User: The target is an ArsR family transcriptional regulator.

Target sequence: MTDDEDQEVLALLDDEYARRILIAASEEPMSVDRLTERCDASPPTIYRRIERLADQGFLDEYQELDPDGHHYKTYSTRLERVAIEIAEGSMEMDVYRRDEDPADRFTRLFEDL

Starting minibinder: YRLRVPIRFGPGRLILRPVLRYRGRTVRRVAIADADGPDDPEAAAEAEAIFSETIRALRAFAS

Modelled complex:
Amino acid sequence: MTDDEDQEVLALLDDEYARRILIAASEEPMSVDRLTERCDASPPTIYRRIERLADQGFLDEYQELDPDGHHYKTYSTRLERVAIEIAEGSMEMDVYRRDEDPADRFTRLFEDL
Amino acid sequence: YRLRVPIRFGPGRLILRPVLRYRGRTVRRVAIADADGPDDPEAAAEAEAIFSETIRALRAFAS
Repeated sequence: MTDDEDQEVLALLDDEYARRILIAASEEPMSVDRLTERCDASPPTIYRRIERLADQGFLDEYQELDPDGHHYKTYSTRLERVAIEIAEGSMEMDVYRRDEDPADRFTRLFEDL
Repeated sequence: YRLRVPIRFGPGRLILRPVLRYRGRTVRRVAIADADGPDDPEAAAEAEAIFSETIRALRAFAS
């Protein structure tokens, strides 16, 4: 069975730049500047894909401080696996993301009561 | 028949291994794509094309 979330996941996997971001940021955390260089893309192109990927929970975001005291962000790929199965005319999709650190996980458990 | 398309995201790589199964037995392996940063540009382009073709087929099925 498909829905809007499954369609967005497939659209991102079909997007060349989204794939390149996921691959590059899986090696080490990457700033937007590094991603534009690695993916051979413009900053707006990278920003638009990061937004969509983050909305799906596929990226972790970190705040960094450069030597001049300016803040900037880096991103690390959180998406680990997508399992798609087609049988009897229907499609099932399971998406696997890296677990949050223990502190964040405990906080979320309390929020879900 | 059951078509399984496991996609894995690892450090610097993306692996797709479609498998066709019938009554719990593997009948045929569909193409394997490994879209990491290989040294061979032609092999990288082929793997990318296989990945894109597979994803687009899945999107068409789901639409």

Advisor: All structures here are modeled, so every effect on binding is a prediction rather than a measurement.

User: What does V5M do in the binder's first strand?

Advisor: Predicted binding is reduced. Val5 forms a backbone hydrogen bond with target Ile84, while the variant cannot be placed reliably. Branched valine may support this strand pairing better than flexible methionine.

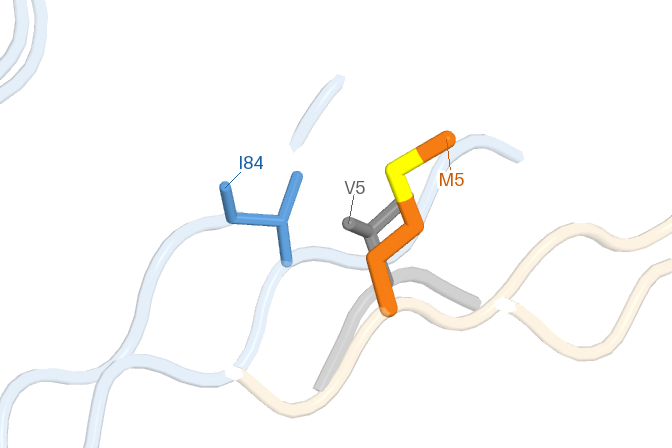
V5M beside target Ile84, with the old side chain gray, the new one orange and the target blue. Each close-up shows one of several predicted models, with close polar atoms joined by dashes; a bond that most other predictions lack is treated as absent in the text.

User: What about I7E with E48Q?

Advisor: The pair is predicted to be harmful. In the template, still the starting design, Ile7 pairs with the backbone of target Val82, and helix residue Glu48 forms a salt bridge with target Arg19. The variant's position is uncertain, and neither replacement can be blamed alone.

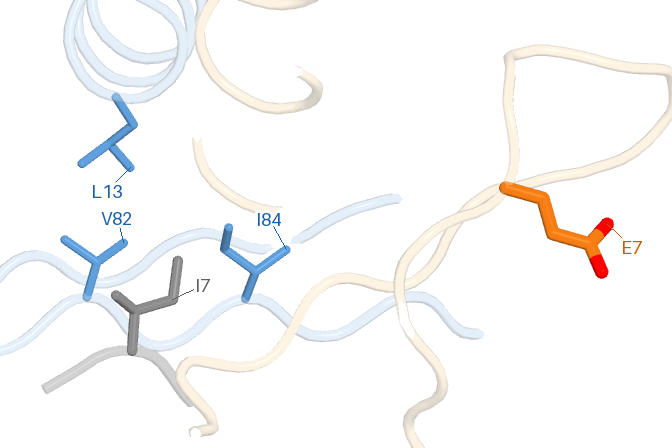
I7E overlaid on the template's pose, near target Leu13, Val82 and Ile84.

User: And G12V with F51M?

Advisor: This trial is computed to be unfavorable. The backbone of binder loop residue Gly12 hydrogen-bonds to target Ser26, and helix residue Phe51 rests against target Arg19. No dependable arrangement emerges for the variant, so a crowded loop or a missed aromatic contact remains a guess.

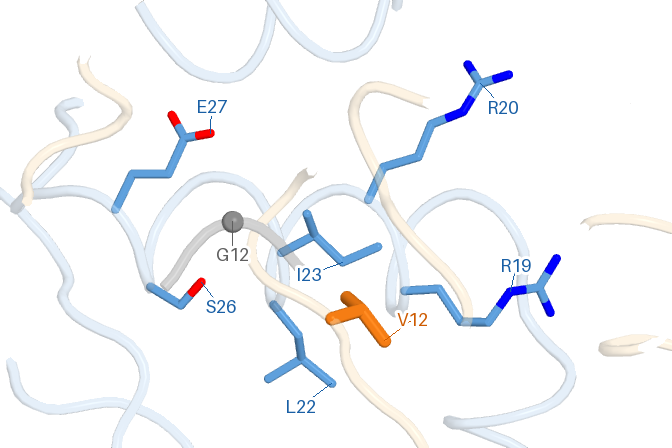
G12V overlaid on the template's pose, near target Arg19, Ile23 and Ser26.

User: How does A33I fare in the third strand?

Advisor: Predicted binding is greatly improved. Ala33 has no consistent target contact, whereas Ile33 reaches target Ile23, probably burying more hydrophobic surface. Binder Tyr1 also gains contact with target Ile86. This variant becomes the template.

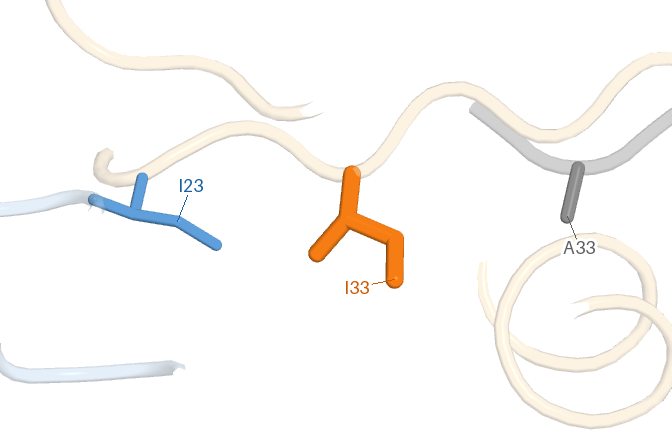
A33I near target Ile23, with the earlier binder overlaid on the new pose.

User: What happens with L58A in the helix?

Advisor: It is predicted to be harmful. Leu58 nestles against target Leu10, Ile84 and Ile86, and alanine no longer reaches Ile86, probably leaving a gap. Elsewhere, binder Ile55 gains contact with target Leu10, while binder Arg4 loses contact with target Glu85.

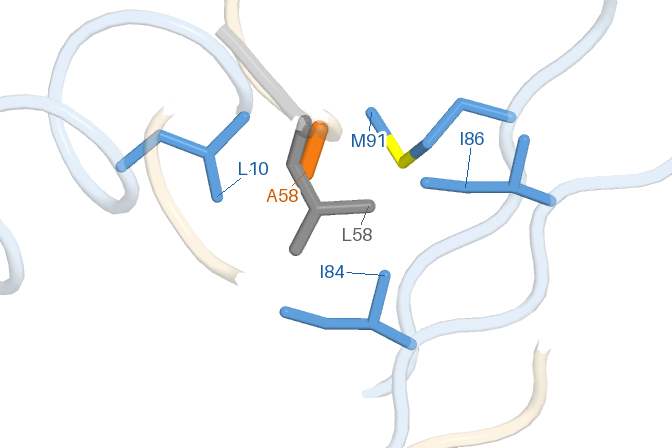
L58A among target Leu10, Ile84, Ile86 and Met91.

User: And Y1M, at the binder's tip?

Advisor: Predicted binding is improved, and Met1 joins the template. Tyr1 lies against target Ile86, whereas methionine only grazes target Ile86, Ala87 and Glu88. These contacts do not explain the gain.

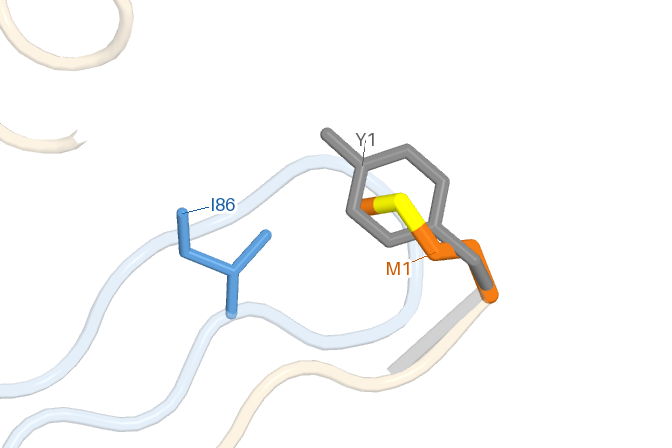
Y1M beside target Ile86.

User: What does V5F do?

Advisor: The replacement is computed to be unfavorable. Phe5 keeps the backbone bond to target Ile84 and even adds packing against it. Since methionine also fares worse, the position seems to prefer a compact, strand-forming side chain.

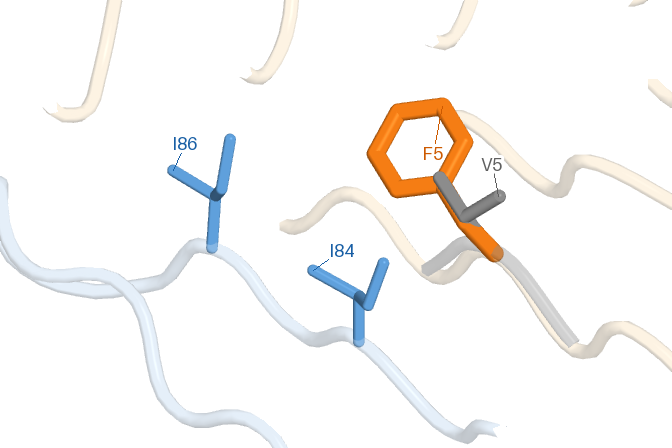
V5F beside target Ile84 and Ile86.

User: How about L3M in the same strand?

Advisor: Predicted binding is essentially unchanged. Both residues pair with the backbone of target Ile86 and pack against it, suggesting that either hydrophobic side chain serves. The template keeps Leu3.

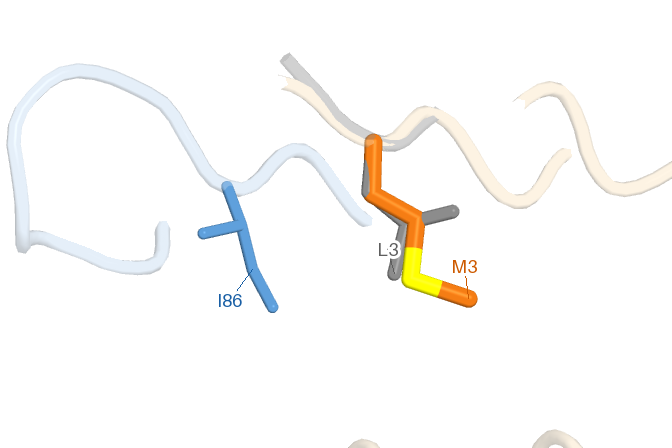
L3M beside target Ile86.

User: What comes of R8Y with F61D?

Advisor: Predicted binding is sharply reduced. Strand residue Arg8 only brushes target Glu80 and Arg81, but helix residue Phe61 sits against target Ile86, Gly89, Ser90 and Met91. A charge beside those hydrophobic side chains is plausibly costly, although the variant has no trustworthy placement and neither replacement is tested alone.

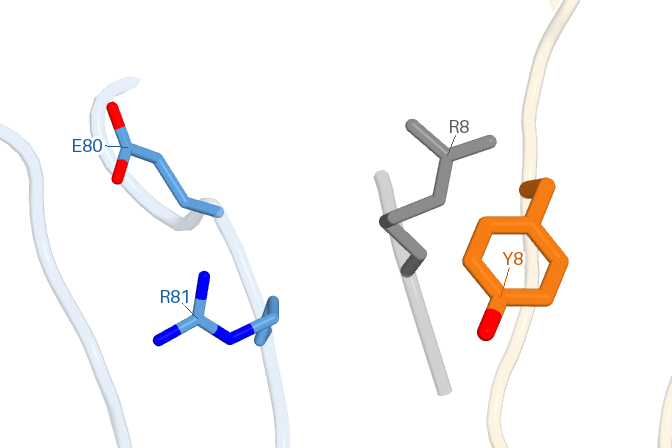
R8Y overlaid on the template's pose, near target Glu80 and Arg81.

User: And F9M in the first strand?

Advisor: It is predicted to be harmless, with no clear gain. Phe9 contacts target Leu13, Leu22, Leu79, Glu80 and Val82. Methionine trades Leu13 and Val82 for target Ile23 and Thr77 and keeps the backbone bond to Glu80, while binder Gly10 gains a hydrogen bond to target Ser26. These shifts may balance out, and Phe9 stays.

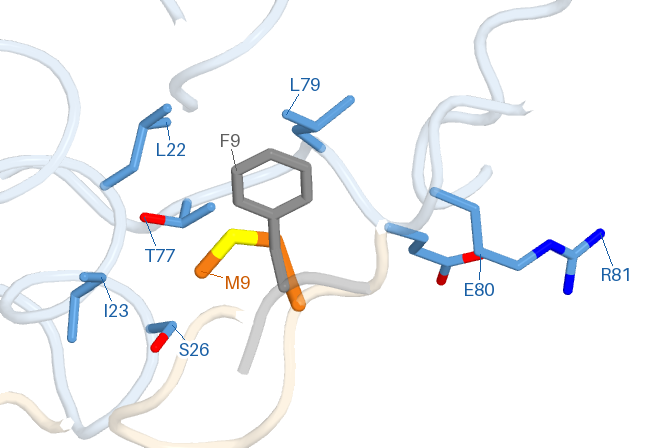
F9M among target Leu22, Ile23, Thr77, Leu79 and Glu80.

User: What about D34Y in the third strand?

Advisor: Predicted binding is about the same. Either side chain only skims target Ile23, so the position probably contributes little. The template retains Asp34.

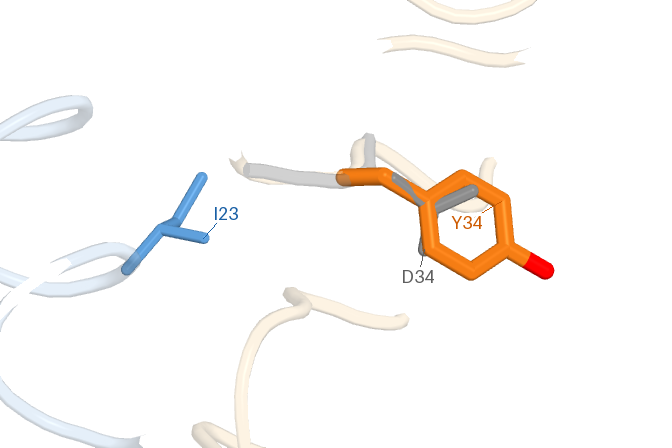
D34Y near target Ile23.

User: How do L58F and F61Y fare together?

Advisor: They are computed to be strongly unfavorable. Phe58 keeps leucine's partners and adds target Met91, while Tyr61 adds hydrogen bonds to the backbone of target Gly89 and Ser90. Binder Ile55 and Arg4 shift contacts as they do with L58A. The added contacts do not explain the loss, though crowding is possible.

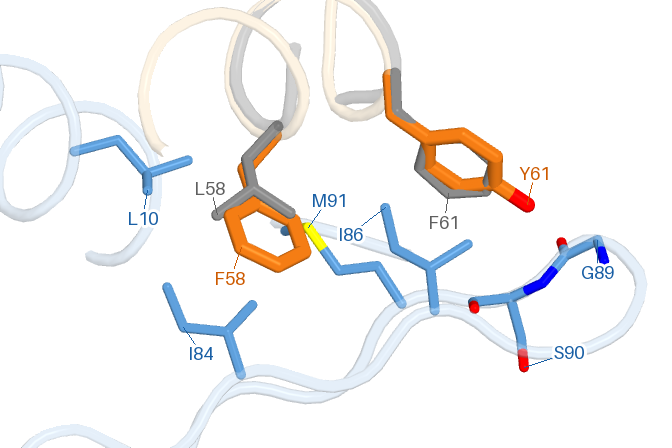
L58F and F61Y among target Leu10, Ile84, Ile86, Gly89, Ser90 and Met91.

User: And F61Y alone?

Advisor: This is predicted to be harmless, and the template keeps Phe61. Tyrosine makes the same new hydrogen bonds and still lies against target Ile86, Gly89 and Met91. The previous loss therefore points to L58F, alone or combined with Tyr61. At binder position 58, alanine seems too small and phenylalanine too bulky.

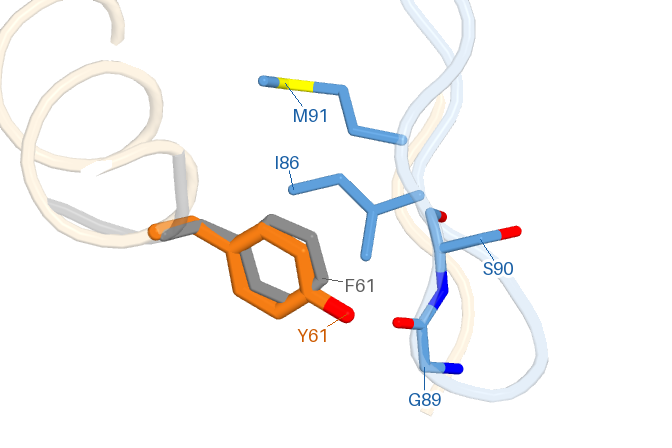
F61Y beside target Ile86, Gly89, Ser90 and Met91.

User: What happens with R2N and I55Y?

Advisor: The combination is predicted to be very harmful. Strand residue Arg2 forms a salt bridge with target Glu85, and helix residue Ile55 fits against target Leu13 and Asp14. Losing the charge or adding a bulky ring could matter, but the variant's pose is too uncertain to tell.

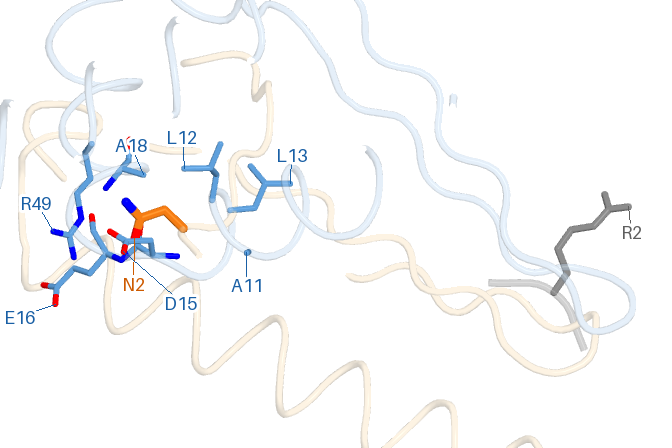
R2N in the variant overlaid on the template's pose, with target residues including Ala11, Leu12 and Leu13.

User: What does R2I do?

Advisor: Predicted binding is effectively unchanged, so Arg2 stays. Isoleucine gives up the salt bridge and makes only glancing contact with target Glu85, Ile86 and Ala87. That bridge appears dispensable, which casts suspicion on I55Y in the previous trial without clearing asparagine.

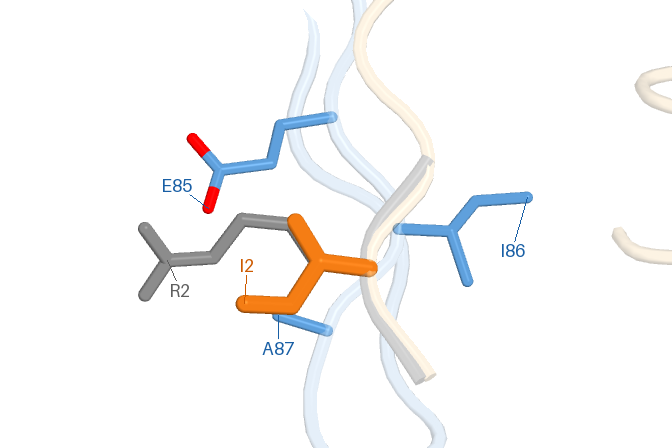
R2I near target Glu85, Ile86 and Ala87.

User: How about P6D with F51Y?

Advisor: Predicted binding is improved, and both enter the template. Pro6 hardly reaches target Val82, whereas Asp6 forms a salt bridge with target Arg81. Tyr51 preserves the ring's contacts with target Leu13 and Arg19 and adds a hydrogen bond to the Leu13 backbone. Either replacement could drive the gain.

Elsewhere, binder Arg4 gains a salt bridge with target Glu85, and binder Arg56 loses one with target Asp14. Binder Ile7 and Phe9 lose packing against target Val82 and Glu80, respectively.

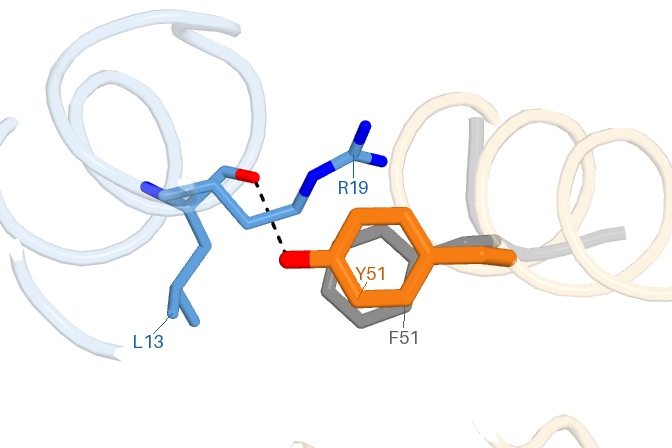
F51Y beside target Leu13 and Arg19.

User: Which design ranks highest overall?

Advisor: The one carrying Y1M, P6D, A33I and F51Y. Its predicted binding is greatly improved over the start, and its interface is modeled with confidence.

Final sequence: MRLRVDIRFGPGRLILRPVLRYRGRTVRRVAIIDADGPDDPEAAAEAEAIYSETIRALRAFAS

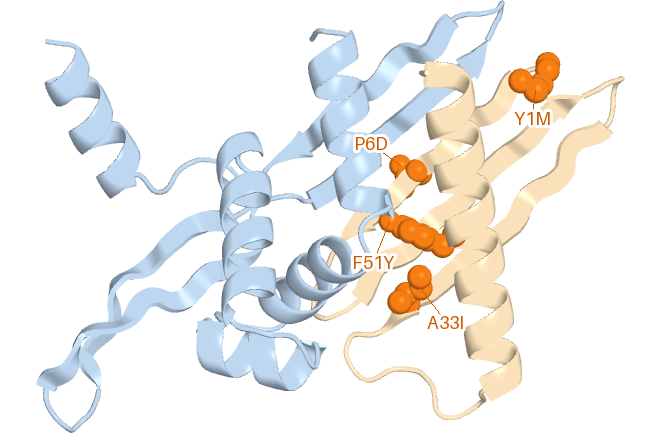
The final complex, with the target pale blue, the binder pale orange and side chains that differ from the start as orange spheres.

User: What does this target want from a binder?

Advisor: The predictions favor a binder strand whose positions 3, 5, 7 and 9 pair with the backbone of target Ile86, Ile84, Val82 and Glu80. Compact valine suits position 5, while hydrophobic positions 3 and 9 also accept methionine.

Around that strand, they favor well-fitted hydrophobic side chains: Ile33 against target Ile23, Leu58 against target Leu10, Ile84 and Ile86, and phenylalanine or tyrosine at 61 near target Met91. Binder Asp6 and Tyr51 are favored as a pair, adding polar bonds to target Arg81 and Leu13, and binder Met1 is favored for unclear reasons.

Binder positions 2 and 34 appear more forgiving. The predictions argue against larger side chains at 5 and against resizing Leu58. More tentatively, since the evidence comes from paired replacements, they discourage acidic residues at 7 or 61, valine at 12 and tyrosine at 55.